Target, ribosome-binding factor A from a Phycisphaerae bacterium: MPSPEATAMSRRTERVSNLIRNTLGPILLAKISDPRFDPVATSITRVEVPEDLLTARVYISVAGDQKNQNKTIKALRHAAGYLQEQMMTRIQLRHTPRLDFQIDQKLKKTMETLNILAEVTEEFRKKQQSTEPHQSPKTTDQ

Starting minibinder: SAEELIEEFIHYYEILAEHAARAGRRSPEARRELAEFAEKIRFAARLLGLSEERLREVDRRLDEIARAQ

Folding the sequences together gives this model.
Amino acid sequence: MPSPEATAMSRRTERVSNLIRNTLGPILLAKISDPRFDPVATSITRVEVPEDLLTARVYISVAGDQKNQNKTIKALRHAAGYLQEQMMTRIQLRHTPRLDFQIDQKLKKTMETLNILAEVTEEFRKKQQSTEPHQSPKTTDQ
Amino acid sequence: SAEELIEEFIHYYEILAEHAARAGRRSPEARRELAEFAEKIRFAARLLGLSEERLREVDRRLDEIARAQ
Repeated sequence: MPSPEATAMSRRTERVSNLIRNTLGPILLAKISDPRFDPVATSITRVEVPEDLLTARVYISVAGDQKNQNKTIKALRHAAGYLQEQMMTRIQLRHTPRLDFQIDQKLKKTMETLNILAEVTEEFRKKQQSTEPHQSPKTTDQ
Repeated sequence: SAEELIEEFIHYYEILAEHAARAGRRSPEARRELAEFAEKIRFAARLLGLSEERLREVDRRLDEIARAQ
């Protein structure tokens, strides 16, 4: 079990992370005019704020291929100072953290794992359809 | 752990479902993709050996997320 003090600090960073995610989401939908950025294709999946509260790692998912992901990251990084200012006008933190945009690699790994498990499940389904010859050997010890 | 992995799958399913709803993605294709994601989670939970009680909880949570859109 985590100690109460460790849990309290985790809850504070969790609250700040949630506040940032909820504030940034609408800003990304409305306030970026860069043609490299498509707000419908871009979701914030996680925000992580270290205990020092100096940065916010903003993880995103971008629909499309690697080229599309690269374009989106460039647009967000170009706008990062502007987005930080927009966030600052909407939330009341003593210090508004610097925004560090990253592609959500954990989501990619999570989806890869799920797809592997789905493939295993399909193999089990195929085995259920095949009739294994189960010739019930009779030991005559009865 | 198997329960931590299933929780992570449900977490990302919920985020993507909420985004699709906010972004107005209501096409039959988008709905099928989310349904497929949820079905993969149900199958994974069974493959990973979650108890029947946990499987019912997983089903309830996935249905709740789909309904909330």

The site has two parts: a helical stretch of the target from Lys106 to Phe124, and a neighboring region around the strand from Thr42 to Arg46. The binder's first helix spans both, with Glu8 forming a salt bridge to the target's Lys106, Phe9 lying against Thr110, Leu114 and Leu117, and Tyr12 hydrogen bonding to Arg46 and Asp104. Its second helix follows the target from Met111 to Phe124. None of these binders has been made or tested, so all structures and outcomes are computed.

Trial 1 swaps in F9V, F43Y and L47E. Judged against the starting design, the variant's predicted hold on the target is neither firmer nor looser, and the swaps are dropped. Of Phe9's partners, the smaller valine keeps only Leu114. Tyr43 rests on the target's Thr121 as phenylalanine did, while Glu47 gives up leucine's nonpolar contacts with Leu117, Val120 and Phe124. The contacts do not explain why these losses cost so little.

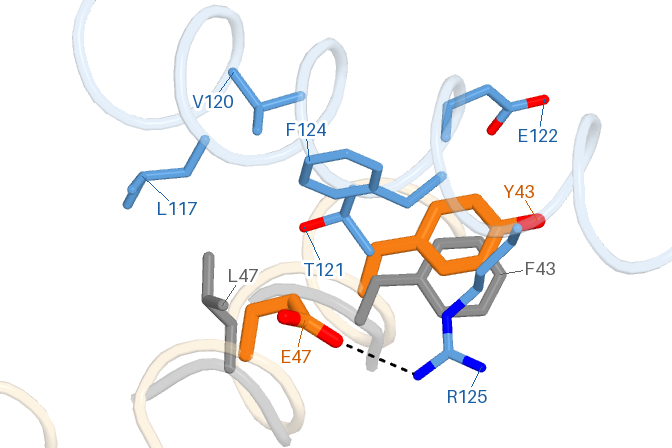
L47E and F43Y near the target's Leu117, Val120, Thr121 and Phe124, with old side chains gray, new ones orange and target residues blue. Only one of the repeated predictions is pictured each time, with dashes for its possible hydrogen bonds; the text goes by what most predictions agree on, which may be fewer bonds.

Trial 2's variant, with L5F, R25Y and I41P, looks like a worse binder than the starting design in the prediction. It cannot be placed reliably on the target. Before the swaps, Leu5 grazes the target's Thr113 and Leu117, Arg25 lies against Val40, and Ile41 meets Leu114. Proline lacks the backbone NH that a helix needs, so it may disturb the second helix, though it is not tested alone.

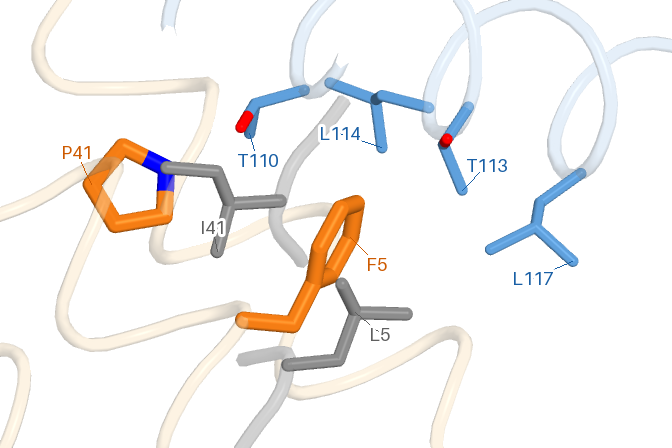
L5F and I41P beside the target's Thr110, Thr113, Leu114 and Leu117.

If the binder undergoes F37M, as in trial 3, its complex with the target is expected to form more readily, and this becomes the best design so far. Methionine, flexible and still nonpolar, touches the same target residues as phenylalanine, Met111 and Leu114. On the first helix, His11 gains a hydrogen bond to the backbone of the target's Thr45. The unchanged partners at position 37 offer no clear reason for the gain.

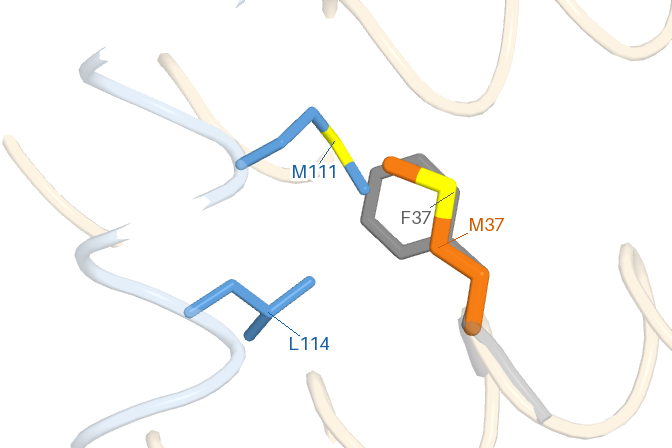
F37M against the target's Met111 and Leu114.

In trial 4, the combination of F9K, R22E and R25F probably impairs binding severely, and the model finds no dependable placement. In the best design so far, Phe9 covers the target's Thr110, Thr113, Leu114 and Leu117, Arg22 touches Leu29, and Arg25 touches Val40. Burying a charged lysine against that largely nonpolar patch would be costly, which may account for part of the loss.

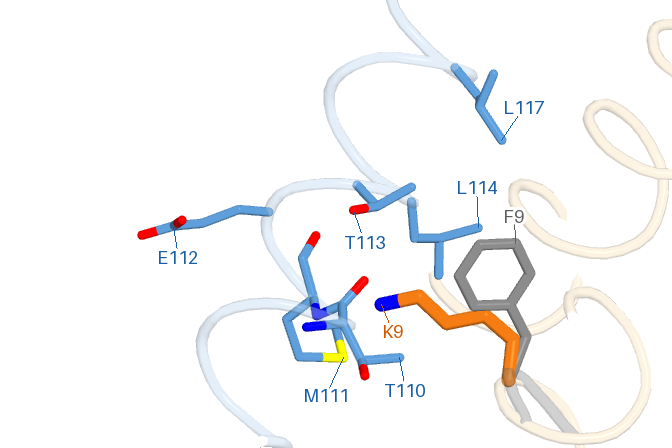
F9K laid onto the earlier design's pose, near the target's Thr110, Thr113, Leu114 and Leu117.

Trial 5 brings I15M, A23L and I41M. Predicted affinity for the target: much worsened. The original Ile15 sits against the target's Arg21 and Thr45, Ala23 against Val40, and Ile41 against Leu114, whereas the variant has no trustworthy pose. All three replacements remain nonpolar but are longer, so a mismatch of shape is plausible.

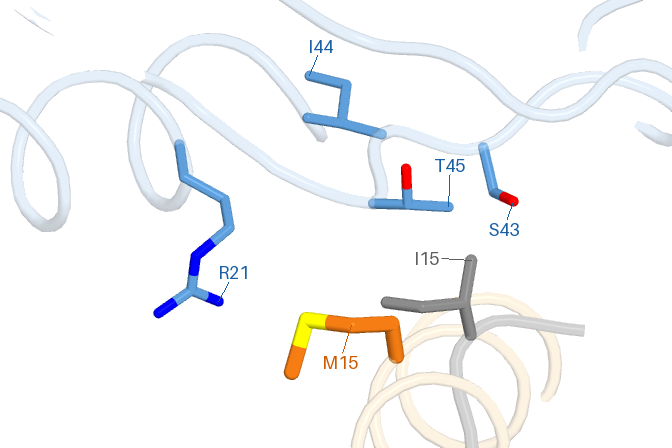
I15M near the target's Arg21, Ser43, Ile44 and Thr45.

Trial 6 makes H19R, R25G and R31A. Judged against the best design so far, the variant's modelled hold is far firmer, and all three swaps are kept. His19 had hydrogen bonded to the target's Ser43 and the backbone of Val40 and Thr42. The longer Arg19 instead lies along Ala41 and Ala63 and hydrogen bonds to Ser61, while the binder's Arg22 takes up the Val40 backbone.

Gly25 loses the old contact with Val40, and position 31 has no lasting partner before or after. Further along, the binder's Tyr12 now touches Lys106 and its Leu16 touches Leu107. Arginine's reach may let the first helix seat better, but the credit belongs to the set.

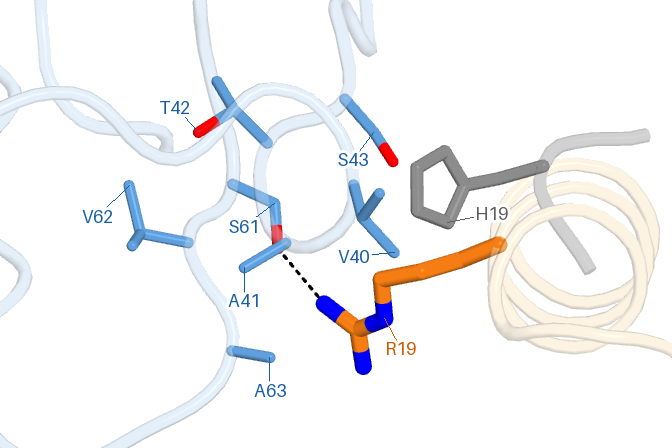
H19R among the target's Val40, Ala41, Thr42, Ser43, Ser61 and Ala63.

Trial 7's L55Q variant looks, by prediction, like neither a better nor a worse binder than the best design so far, so it is set aside. Position 55 is on the third helix, and neither residue makes lasting contact with the target. The binder's Ala44 slips off the target's Leu117 at no evident cost.

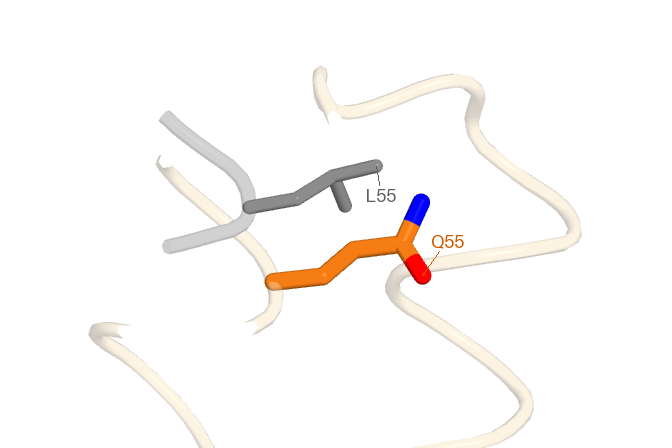
L55Q, with no target residue close enough to draw.

If the binder undergoes H11L, R19Y and F43I, as in trial 8, the complex is predicted to form far less readily. Leu11 has no polar side chain to keep histidine's bond to the target's Thr45 backbone. Tyr19 leaves Ala41, Ser61 and Ala63 for the target's Gly25 and Thr42 to Ile44, and Ile43 stays on Thr121. The binder's Tyr12 also loses its bond to Asp104, which suggests a wider unsettling of the first helix.

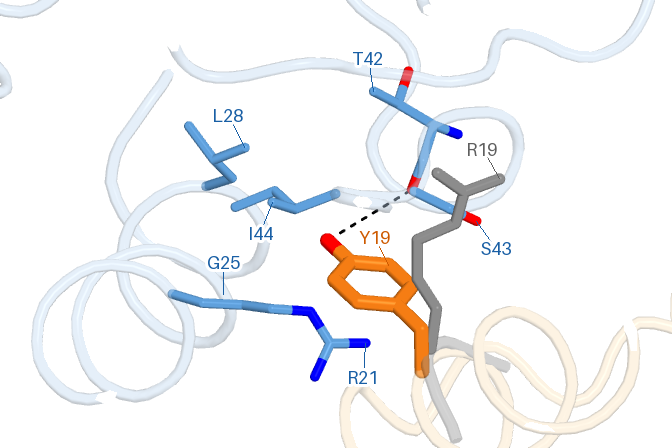
R19Y near the target's Gly25, Thr42, Ser43 and Ile44, with the old binder laid onto the new pose.

In trial 9, the set R19Y, R22L and F43Y probably impairs binding greatly. Tyr19 again abandons Ser61, and Tyr43 remains on Thr121. Arg22 had hydrogen bonded to the target's Ser43 and the backbone of Val40 and Thr42; leucine cannot, and touches the target's Asn22 instead. The pose shifts, breaking the binder's Glu8 salt bridge and His11 hydrogen bond. This region seems to suit long hydrogen-bond donors.

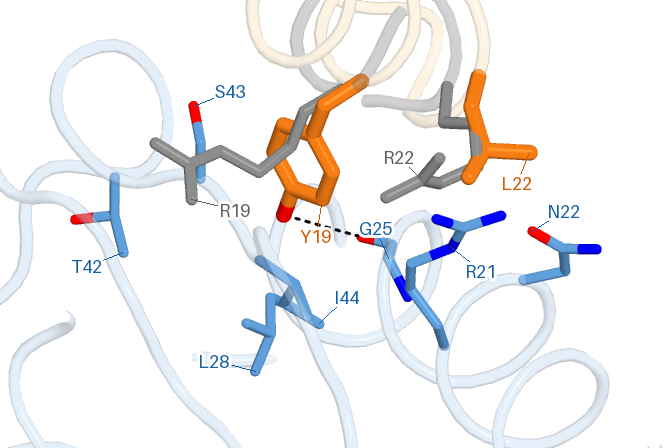
R19Y and R22L near the target's Asn22, Gly25 and Ser43, with the old binder laid onto the new pose.

Trial 10 introduces E8K, F9L and Y12V. Predicted affinity: sharply worsened, with no reliable pose. Lys8 puts a positive charge where glutamate paired with the target's Lys106, and Leu9 offers less surface than phenylalanine. Val12 lacks both the ring that lay on Leu107 and Thr110 and the hydroxyl available to Arg46 and Asp104. Any of these could contribute.

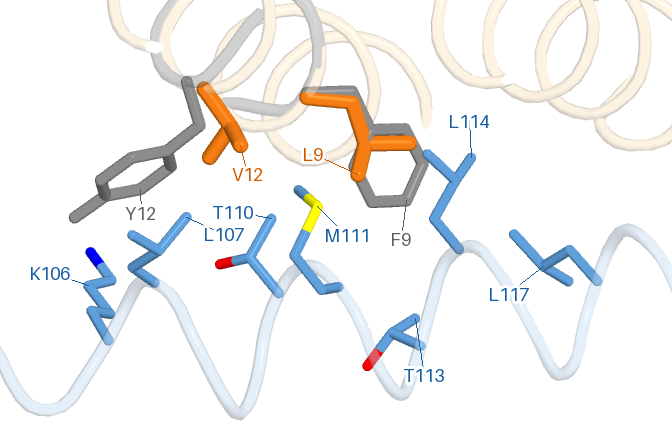
Y12V and F9L laid onto the earlier design's pose, near the target's Leu107, Thr110 and Leu114.

Trial 11 tries F9M, R19K and R22H. Against the best design so far, the variant's computed hold is much looser, and its placement is uncertain. The swaps are fairly conservative, but methionine lacks the flat ring that covered the target's Leu114 and Leu117. Lysine and histidine both lack arginine's forked tip, which may be needed to bond with Ser61, Ser43 and the nearby backbone.

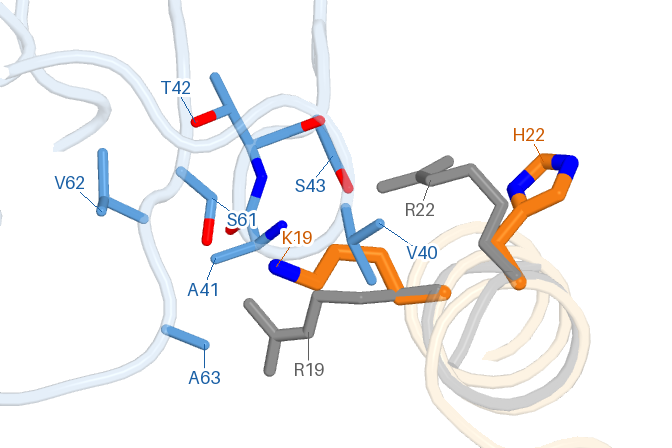
R19K and R22H laid onto the earlier design's pose, near the target's Val40, Ser43 and Ser61.

Trial 12's variant, with S27D, F43G and L55Q, looks like a better binder in the model and becomes the best design so far. Loop position 27 and position 55 stay clear of the target. Gly43 only brushes Thr121, where phenylalanine rested, and the binder's Leu48 regains contact with Leu117. Removing the ring might let the second helix settle differently. L55Q was neutral alone, which points toward the other swaps without separating them.

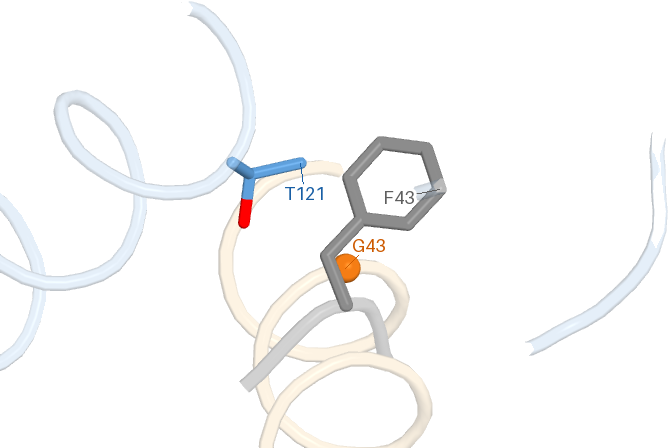
F43G beside the target's Thr121.

If the binder undergoes R26K, as in trial 13, the complex is expected to form about as readily, and Arg26 stays. The swap preserves the charge at a loop position with no regular target partner. The binder's Tyr12 loses its hydrogen bond to the target's Arg46, apparently without penalty.

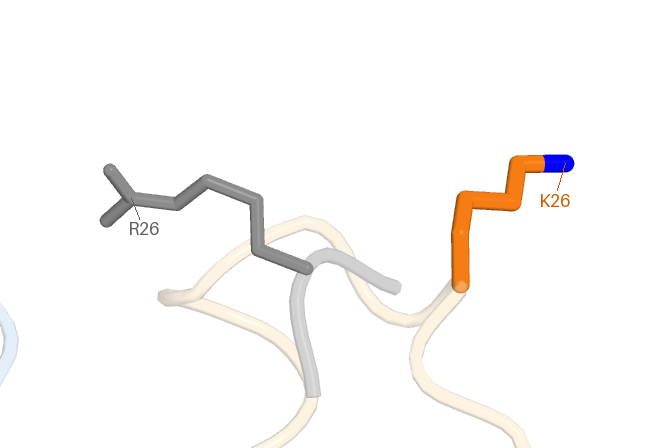
R26K with the old binder laid onto the new pose and no target residue close enough to draw.

In trial 14, combining I15K, L16W and E52M probably weakens binding a great deal. Where isoleucine touched the target's Thr45, Lys15 brings a positive charge close to Arg21. Bulky Trp16 loses leucine's contact with Leu107, and position 52 remains away from the interface. The binder's Arg22 also lets go of the Val40 backbone. Repulsion and poor fit are both plausible causes.

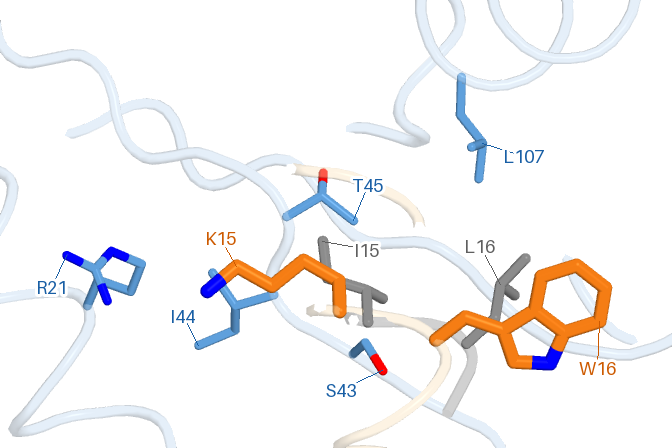
I15K and L16W near the target's Arg21, Thr45 and Leu107.

Trial 15 is the reversal M37F. Predicted affinity: maintained, and methionine stays. Both side chains contact the target's Met111 and Leu114. The advantage seen in trial 3 does not show here, so it may depend on the rest of the binder.

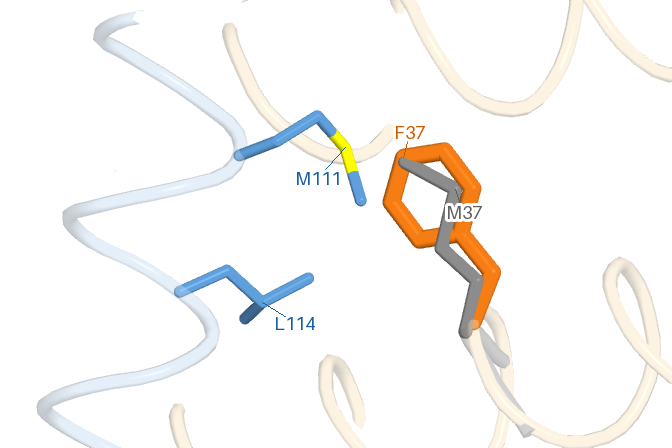
M37F against the target's Met111 and Leu114.

Trial 16 makes E8D, Y12Q and L16A. Compared with the best design so far, the predicted hold is far looser. Asp8 keeps the salt bridge to the target's Lys106, and Ala16 still touches Leu107. Gln12 finds a hydrogen bond to the Leu107 backbone but loses tyrosine's contacts with Thr45, Arg46 and Asp104. The binder's His11 also loses its bond to Thr45, so the first helix seems less well tied to the strand.

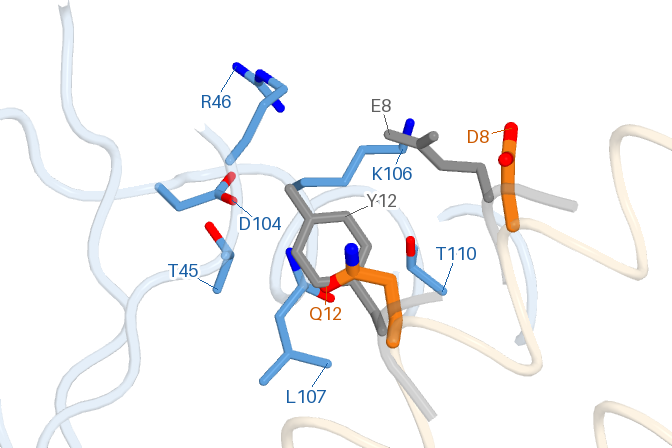
Y12Q and E8D near the target's Thr45, Arg46, Asp104, Lys106 and Leu107.

Trial 17's variant, with E8S, F9L and Y12E, looks like a much worse binder in the prediction. Uncharged Ser8 forfeits the salt bridge to the target's Lys106. Leu9 keeps Thr110 and Leu114 but no longer reaches Thr113 or Leu117. Glu12 merely grazes Lys106, Leu107 and Thr110, with none of tyrosine's hydrogen bonds.

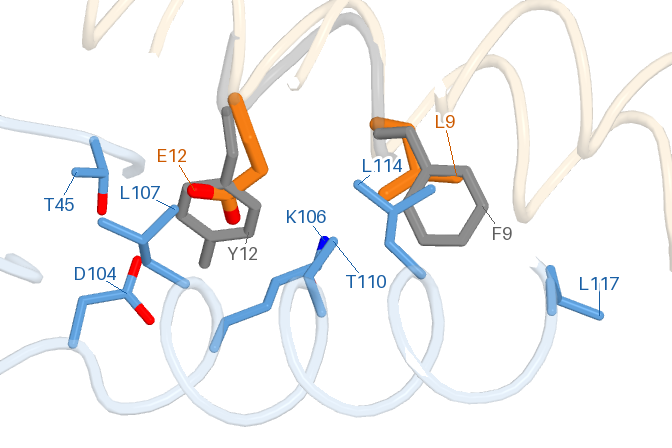
Y12E and F9L near the target's Asp104, Leu107, Thr110, Leu114 and Leu117.

If the binder undergoes L5I, R22P and R26W, as in trial 18, the complex is predicted to form less readily. Ile5 loses leucine's contact with the target's Thr113, and position 26 still has no partner. Pro22 gives up arginine's hydrogen bonds to Val40, Thr42 and Ser43 and may distort the end of the first helix. A new salt bridge from the binder's Glu8 to Arg46 evidently does not compensate.

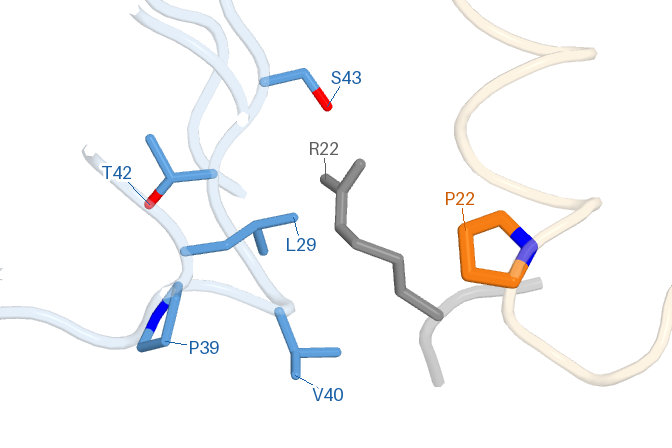
R22P near the target's Val40, Thr42 and Ser43.

The best design overall comes from trial 12 and carries H19R, R25G, S27D, R31A, F37M, F43G and L55Q: SAEELIEEFIHYYEILAERAARAGGRDPEAARELAEMAEKIRGAARLLGLSEERQREVDRRLDEIARAQ

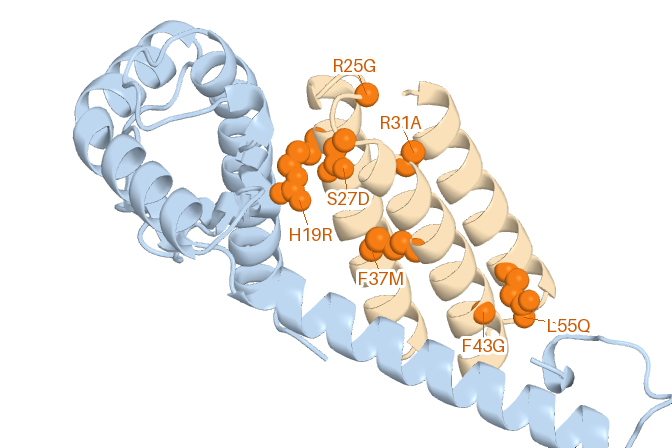
The final complex, with the target pale blue, the binder pale orange and side chains that differ from the start as orange spheres.

This design has a confidently modelled interface and is predicted to bind far better than the start. The predictions favor a first helix that joins both parts of the site. Binder position 8 is best acidic, facing Lys106, with phenylalanine at 9 over Thr110 to Leu117 and tyrosine at 12 reaching Arg46 and Asp104. Histidine at 11 and arginines at 19 and 22 supply hydrogen bonds to Thr45, Ser61 and the Val40 to Ser43 stretch, while moderately sized nonpolar residues suit 15 and 16.

On the second helix, the predictions favor methionine or phenylalanine at 37 and nonpolar residues at 41, 44 and 48 along the target's Met111 to Leu117, with the binder's Lys40 bonding to Asn115. Position 43 needs no large side chain, and 26 and 55 tolerate the swaps tried alone. Most warnings come from grouped swaps, but the predictions argue against helical prolines, positive charge facing Arg21 or Lys106, lysine at 9, and replacing the binder's Tyr12, Arg19 or Arg22.